# Antibody mutations against an Acidianus cofactor biosynthesis domain

An exposed β-strand poses a mixed chemical problem. Its backbone offers hydrogen bonds in fixed directions, while its side chains place charged groups right beside greasy ones. A binder has to satisfy the polar groups it covers and still fit closely against the hydrocarbon between them. Such a strand, rich in lysine, glutamate and isoleucine, ran through the site on this target, a dinitrogenase iron-molybdenum cofactor biosynthesis domain-containing protein from Acidianus.

Target sequence: MIICTSVNERYELEIFPKAKFLILYDTDKKEIIKEIRNTEHSRPKVTKKCLELNPEVLLAPHGSLCFPSYSMAKRAGVKILIDNPNKSLNEINPWNVNMKEVVYSSFLAIYQRFSNHY

Starting antibody Fv: VH: QVQLVQSGAEVKKPGSSVKVSCKASGGASLSGPFGWVRQAPGQGLEWVGSVFAAVGKINYARKFQGRVTITADKSSNIAYMELTSLRFEDTAVYYCARRDLVDRKTGGYEIVYAIKVWGQGTTVTVSS VL: QSALTQPPSASGSPGQSVTISCTGTYNDIGGNNYVSWYQQHAGKVPKLMIFEVSNRLSGVPDRFSGSKSGNTASLTVSGLQAEDEADYYCSSYVRGLGKYVFGGGTKLTVL

The predicted pose of the binder on its target:
Amino acid sequence: MIICTSVNERYELEIFPKAKFLILYDTDKKEIIKEIRNTEHSRPKVTKKCLELNPEVLLAPHGSLCFPSYSMAKRAGVKILIDNPNKSLNEINPWNVNMKEVVYSSFLAIYQRFSNHY
Amino acid sequence: QVQLVQSGAEVKKPGSSVKVSCKASGGASLSGPFGWVRQAPGQGLEWVGSVFAAVGKINYARKFQGRVTITADKSSNIAYMELTSLRFEDTAVYYCARRDLVDRKTGGYEIVYAIKVWGQGTTVTVSS
Amino acid sequence: QSALTQPPSASGSPGQSVTISCTGTYNDIGGNNYVSWYQQHAGKVPKLMIFEVSNRLSGVPDRFSGSKSGNTASLTVSGLQAEDEADYYCSSYVRGLGKYVFGGGTKLTVL
Repeated sequence: MIICTSVNERYELEIFPKAKFLILYDTDKKEIIKEIRNTEHSRPKVTKKCLELNPEVLLAPHGSLCFPSYSMAKRAGVKILIDNPNKSLNEINPWNVNMKEVVYSSFLAIYQRFSNHY
Repeated sequence: QVQLVQSGAEVKKPGSSVKVSCKASGGASLSGPFGWVRQAPGQGLEWVGSVFAAVGKINYARKFQGRVTITADKSSNIAYMELTSLRFEDTAVYYCARRDLVDRKTGGYEIVYAIKVWGQGTTVTVSS
Repeated sequence: QSALTQPPSASGSPGQSVTISCTGTYNDIGGNNYVSWYQQHAGKVPKLMIFEVSNRLSGVPDRFSGSKSGNTASLTVSGLQAEDEADYYCSSYVRGLGKYVFGGGTKLTVL
């Protein structure tokens, strides 16, 4: 499957605001199709960048998919999967998004704004 | 800026093995794709093999299949190429090499499949 | 034997244009946009000049240009200068197979 996800310099999953790269990745061939430097620090802007790559699947690292990001991805008709940060690309075993994930990610985004964390 | 620094020159006898190291610095991990290219004296560039350690993908040129092993130590950020059963024709400069960011101007920064970063090369001489 | 065929040599006088060809298969060149050009001065490491057929790396003079027609990629050096005397290699990356292929190299002489 062709996924868009976000990674650090070690190619481990990283939440959208902290990730260094966005990748369009072929999980069957184990090959990066496109790798762009992430300059966005908001979850919705990173989601938009991923969707612009036309993936079959948005793989959102746990804590990345707030309500605006979820709404945008659902409107685009892309399949949404979740996996934990710090997993290497060969260790991913993703699960389907649910509303608990979206609520969690939305509260995390609010918490980070209040604490001035990114 | 990514820099690749290789181990020093080696003189080896036919039938022996050589292990060349390549240390990456400048903030880049060797978990991503990197590879090895060689150049025999007066000859052209020849791809030896590559590895994508983060996904466990390894590709060797058919010519070297069975004689070459490419590895990376993520904790030290050092990659290795080992070539066994050395022959006189294995005399060459061996480069470690990897992708890096390029400016697509209106498209921002992107990592492409062209080999942007080269080590200084390691001369391996096979003589009796 | 390299997978990509280049002329072994090329030459030109200062100010002229020289074109170096690189011919391969459909999979290596014709249907493949991962074509690159490298410059190597004597005793130096290779230097990336052109990526994805025609894109110059930052800092490469605009007198270097790349193109592709059919199964042949081309590097053109216009306004030839003495420092352009070097070996030039084409390369392609074959996605899916995860391999690089190189041309045999072209020695460019500035007369």

All structures and binding effects described here were computed, and however reasonable they look, none was measured. Heavy-chain and light-chain residues carry the prefixes H: and L:, and target residues carry none. Numbering runs sequentially along each chain rather than following an antibody scheme.

In the starting model, CDR-H3 lay along the strand, with H:I111 and H:Y109 pairing their backbones with E35 and R37. H:R99 formed a salt bridge with E35, H:E110 formed one with K34, and H:Y113 hydrogen-bonded to the backbone of I32. From CDR-H2, H:F52 rested against Y11 and I32, and H:V55 against K30 and L89. CDR-L3 gathered around E31 through L:Y93, L:R95 and L:G96.

## Trial 1: L:Y100→F

L:Y100→F, in CDR-L3, was predicted to be harmful relative to the starting design. Neither the tyrosine nor the phenylalanine made a lasting contact with the target, yet the interface shifted elsewhere. H:E110 lost its packing and salt bridge with K34, H:I111 came away from F21, and L:R95 sat close to the similarly charged K29. Since the mutation removed only a hydroxyl, that group may have helped to position the antibody's own loops. The starting design remained the running best.

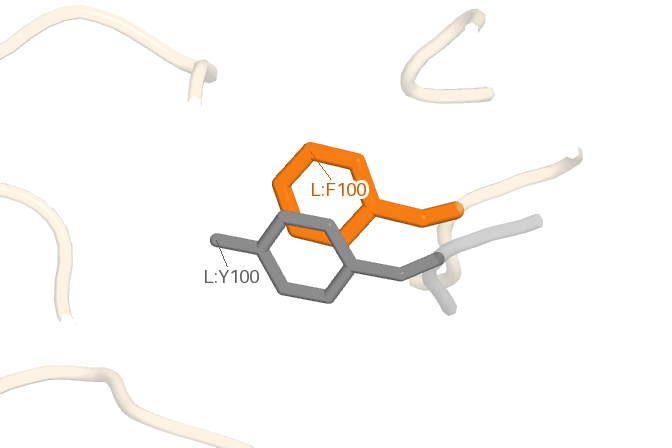
Close-up of L:Y100→F, with the old side chain in gray and the new one in orange; target residues, blue in these views, are too distant to be drawn here. Throughout, dashed lines are the polar contacts of just the one model drawn; the text goes by what most predictions agree on, which may be fewer bonds.

## Trial 2: H:V55→Q

The CDR-H2 mutation H:V55→Q was predicted to be very harmful. Valine had packed against K30 and L89, a setting in which a compact nonpolar group can meet both a leucine and the hydrocarbon stem of a lysine. Glutamine is longer and ends in an amide that needs hydrogen-bond partners, so it plausibly fitted poorly. The mutant complex could not be modelled with confidence, which left that explanation untested. Valine stayed.

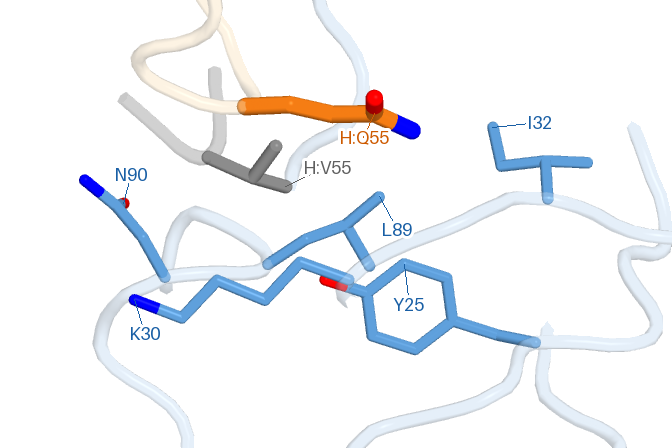
H:V55→Q shown with target residues Y25, K30, I32, L89 and N90.

## Trial 3: L:G98→L

L:G98→L was predicted to be helpful. This CDR-L3 position only grazed E31, whether it held glycine or leucine, so direct contact did not explain the gain. The new interaction lay in the heavy chain, where H:R99 formed a hydrogen bond to Y11. Leucine allows fewer backbone conformations than glycine and may have steadied the loop or its neighbours. The mutant became the running best.

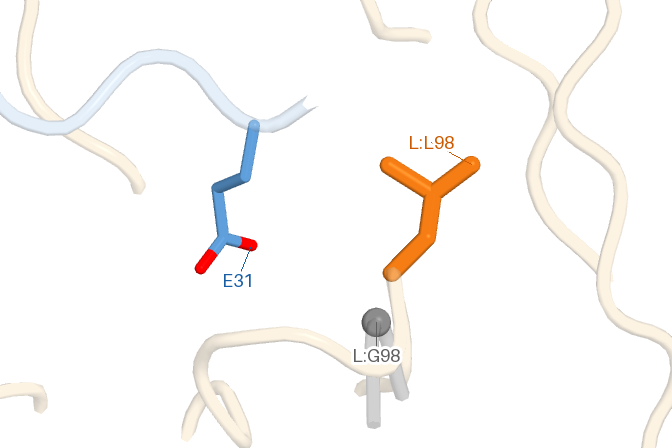
L:G98→L shown with target residue E31.

## Trial 4: L:G96→A

For L:G96→A, the prediction was a strongly harmful effect. The backbone hydrogen bond from this position to E31 survived, but L:Y93 lost its bond to the same glutamate. Farther away, H:E110 stopped packing on K34 and H:S29 left R10. CDR-H2 gained contacts, H:A54 with Y11 and the backbone of N90 and H:V55 with Y25, without making up the loss.

The spread of these changes suggested that the antibody had settled differently on the target. This point in CDR-L3 may have needed a backbone shape that favors glycine, or lacked room for even a methyl group. The glycine was retained.

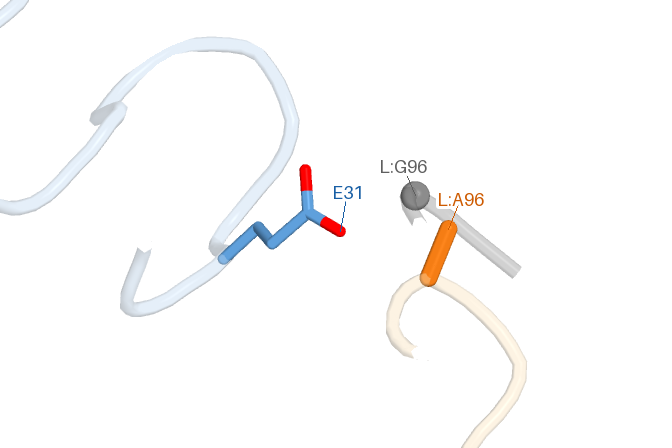
L:G96→A shown with target residue E31.

## Trial 5: L:L97→I

L:L97→I was predicted to be harmless, though it brought no gain. Both isomers made only glancing contact with E31, and the rest of the interface held. Moving the branch point of a side chain so peripheral to the site apparently mattered little. The running best kept its leucine.

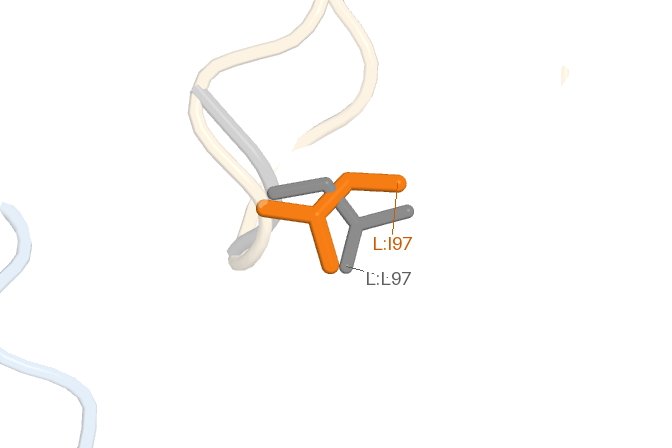
Close-up of L:L97→I, with no target residue near enough to be drawn.

## Trial 6: H:V55→Q

H:V55→Q, now made in the design carrying L:L98, was again predicted to be severely harmful. Valine's packing against K30 and L89 once more gave way to a model with no reliable placement on the target. The same result in both backgrounds supported the inference that this spot suited a small hydrophobic side chain better than a long polar one. The mutation was discarded.

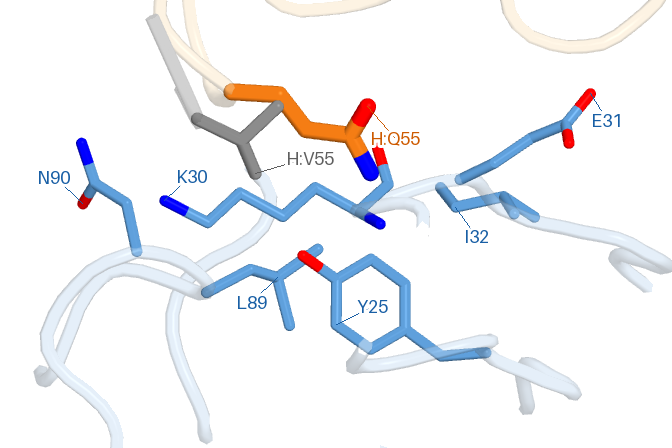
H:V55→Q shown with target residues Y25, K30, E31, I32, L89 and N90.

## Trial 7: L:R95→H

Predictions marked L:R95→H as harmful. Arginine had packed against E31 and I33 and formed a salt bridge with E31. Histidine kept the packing but offered a hydrogen bond in place of the salt bridge, while H:A54 gained contact with Y11. Histidine is mostly uncharged near neutral pH, so the loss of a positive charge beside the glutamate was a likely cause. Arginine stayed in the running best.

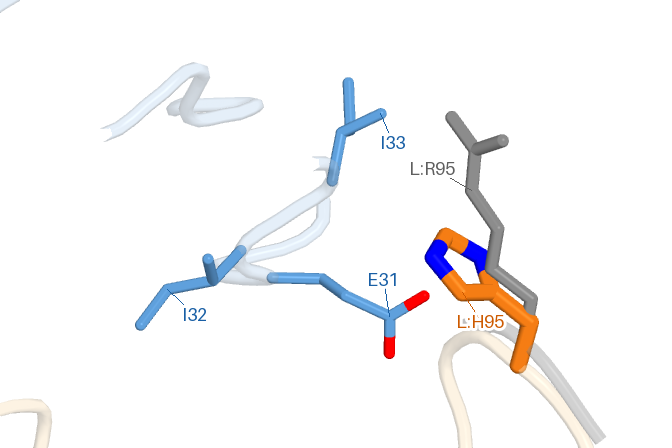
L:R95→H shown with target residues E31, I32 and I33.

## Trial 8: L:Y100→M

L:Y100→M was predicted to be harmful by a wide margin. Like tyrosine, methionine had no stable contact with the target. The hydrogen bonds from H:R99 to Y11 and from L:Y93 to E31 disappeared, although H:A54 gained packing on Y11, H:V55 reached Y25, and H:K57 bonded to the backbone of K30.

Phenylalanine had removed the hydroxyl, and methionine removed the ring as well, at a greater cost, albeit in a slightly different background. Both results fitted an indirect role for the whole tyrosine in supporting the binding loops, and it was kept.

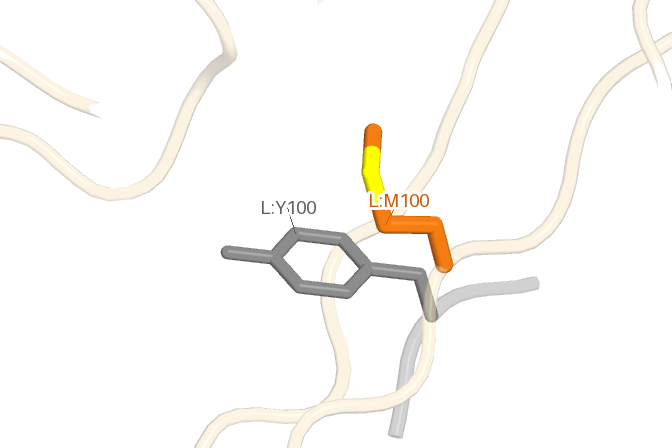
Close-up of L:Y100→M, with no target residue within drawing range.

## Trial 9: H:Y113→H

In CDR-H3, H:Y113→H was predicted to be helpful. Histidine preserved the hydrogen bond that tyrosine had made to the backbone of I32, and the only other change was that H:S29 no longer packed on R10. The contacts therefore did not account for the improvement. One possibility was that the smaller ring delivered its polar group to the strand with less crowding. This design, carrying both L:L98 and H:H113, became the running best.

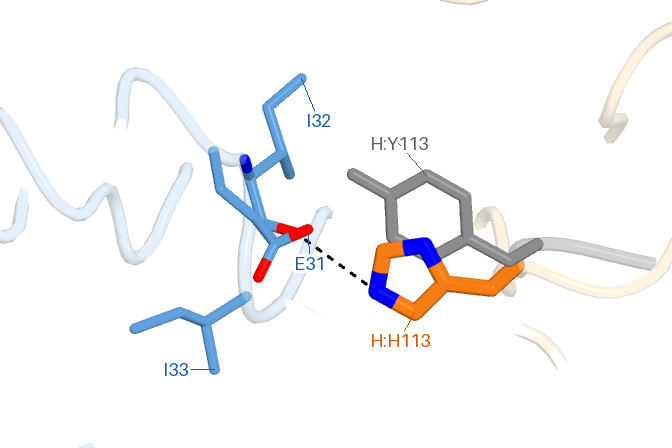
H:Y113→H shown with target residues E31, I32 and I33.

## Trial 10: H:I58→T

H:I58→T came out as harmless in the predictions, about level with the running best. Although it lay in CDR-H2, next to the contacting H:K57, neither residue at this position engaged the target consistently. Threonine retains the β-branching of isoleucine, which may have preserved the local backbone despite the added polarity. The mutation was not carried forward.

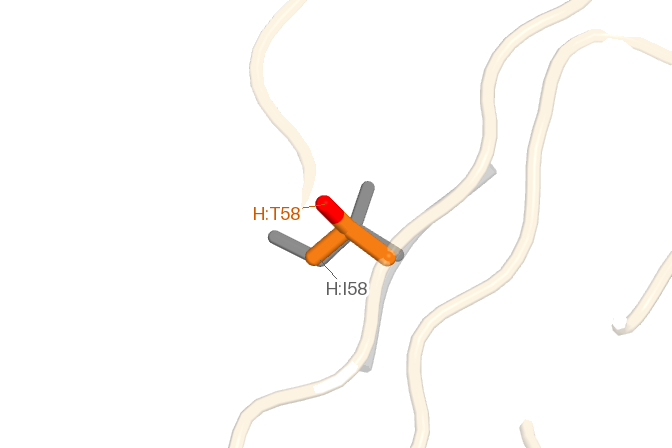
Close-up of H:I58→T, with no target residue close enough to appear.

## Trial 11: H:F52→N

A large harmful effect was predicted for H:F52→N. The phenyl ring had packed against both Y11 and I32, whereas asparagine scarcely reached I32 and left Y11. H:H113 also lost its hydrogen bond to the I32 backbone. A small amide probably could not replace the broad nonpolar face that had spanned this patch.

H:A54 gained contacts with Y11 and N90, and H:V55 with Y25, just as in the L:G96→A mutant. In both cases, extra contacts at CDR-H2 accompanied a much poorer design. Phenylalanine was retained.

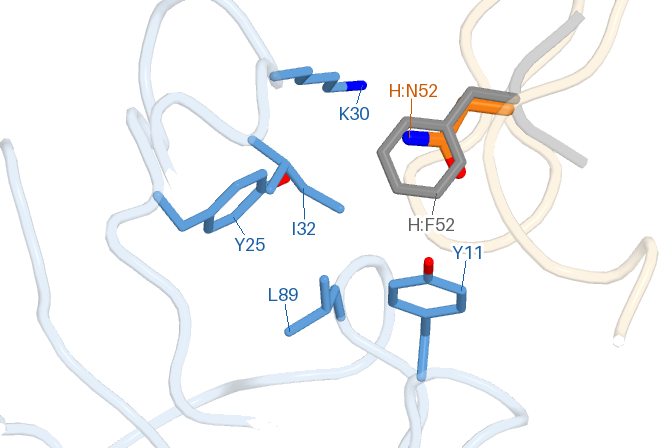
H:F52→N shown with target residues Y11, Y25, K30, I32 and L89.

## Trial 12: H:H113→N

H:H113→N was predicted to be harmful. Histidine's hydrogen bond to the I32 backbone vanished, and asparagine found no steady partner on the target. L:Y93 also lost its bond to E31, while H:A54 gained packing on Y11. Asparagine can donate hydrogen bonds, but it is shorter than either histidine or tyrosine, both of which had made this one. The position thus seemed to need enough reach as well as a polar group, and histidine stayed.

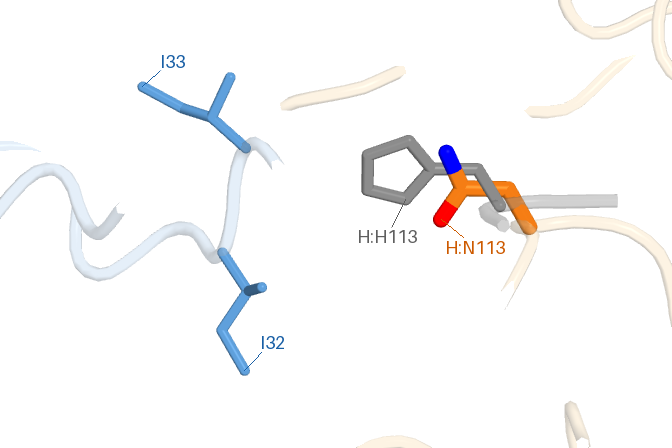
H:H113→N shown with target residues I32 and I33.

## Trial 13: L:G30→D

The CDR-L1 mutation L:G30→D was predicted to be harmless, with no real change in standing. Neither glycine nor aspartate held a contact with the target, so the added charge found no partner there. L:R95 stopped packing against E31, at no evident cost. The running best was left as it was.

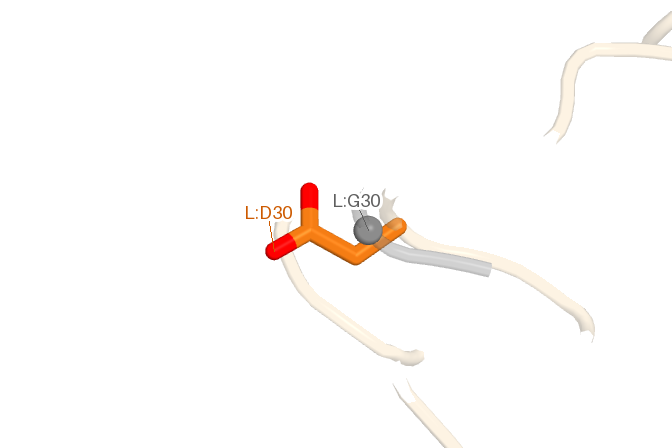
Close-up of L:G30→D, with no target residue near enough to be shown.

## Trial 14: H:Y109→F

H:Y109→F was likewise predicted to be harmless. The backbone pairing between this CDR-H3 residue and R37 persisted, and phenylalanine also packed against R37, without a net benefit. The hydroxyl appeared dispensable here, in contrast to that of L:Y100, probably because the hydrogen bond to the target came from the main chain. Tyrosine was kept.

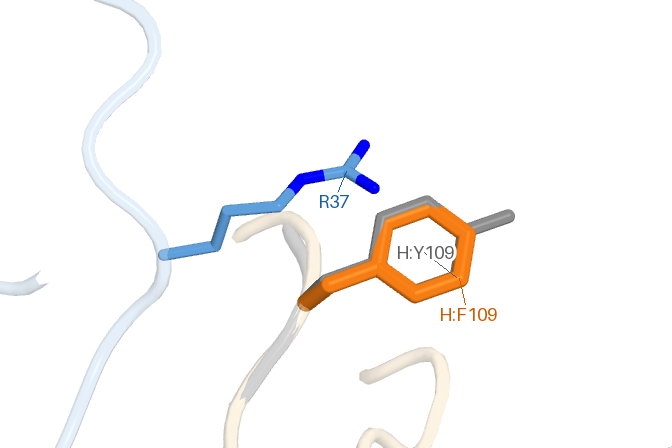
H:Y109→F shown with target residue R37.

## The final design

The best design overall combined L:G98→L and H:Y113→H. It was predicted to bind far better than the starting antibody, and its interface was modelled with confidence.

Final sequence: VH: QVQLVQSGAEVKKPGSSVKVSCKASGGASLSGPFGWVRQAPGQGLEWVGSVFAAVGKINYARKFQGRVTITADKSSNIAYMELTSLRFEDTAVYYCARRDLVDRKTGGYEIVHAIKVWGQGTTVTVSS VL: QSALTQPPSASGSPGQSVTISCTGTYNDIGGNNYVSWYQQHAGKVPKLMIFEVSNRLSGVPDRFSGSKSGNTASLTVSGLQAEDEADYYCSSYVRGLLKYVFGGGTKLTVL

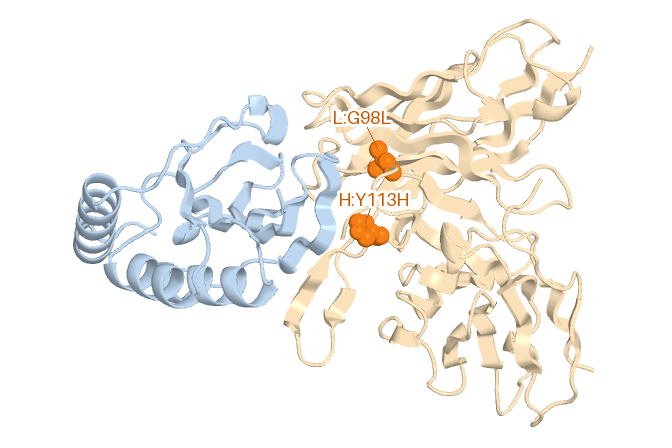
The whole final complex, with the target in pale blue, the binder in pale orange, and the side chains changed by L:G98→L and H:Y113→H as orange spheres.

## What this target wants from a binder

The predictions favored a binder that followed the exposed strand and covered the nonpolar patches beside it. CDR-H3 paired with the backbone at E35 and R37, with salt bridges from H:R99 to E35 and from H:E110 to K34, though those charged residues were never mutated. At H:113, a polar ring able to reach the I32 backbone was preferred, histidine over tyrosine. CDR-H2 did best with an aromatic ring at H:52, against Y11 and I32, and a compact hydrophobe at H:55, against K30 and L89. Around E31, the models favored arginine at L:95 and glycine at L:96, supported by leucine at L:98 and tyrosine at L:100.

The changes predicted to be worth avoiding were amides at H:52, H:55 or H:113, histidine in place of arginine at L:95, even a methyl group at L:96, and loss of the tyrosine at L:100, despite its distance from the target. The substitutions tried at H:58, H:109, L:30 and L:97 were tolerated but offered no predicted advantage.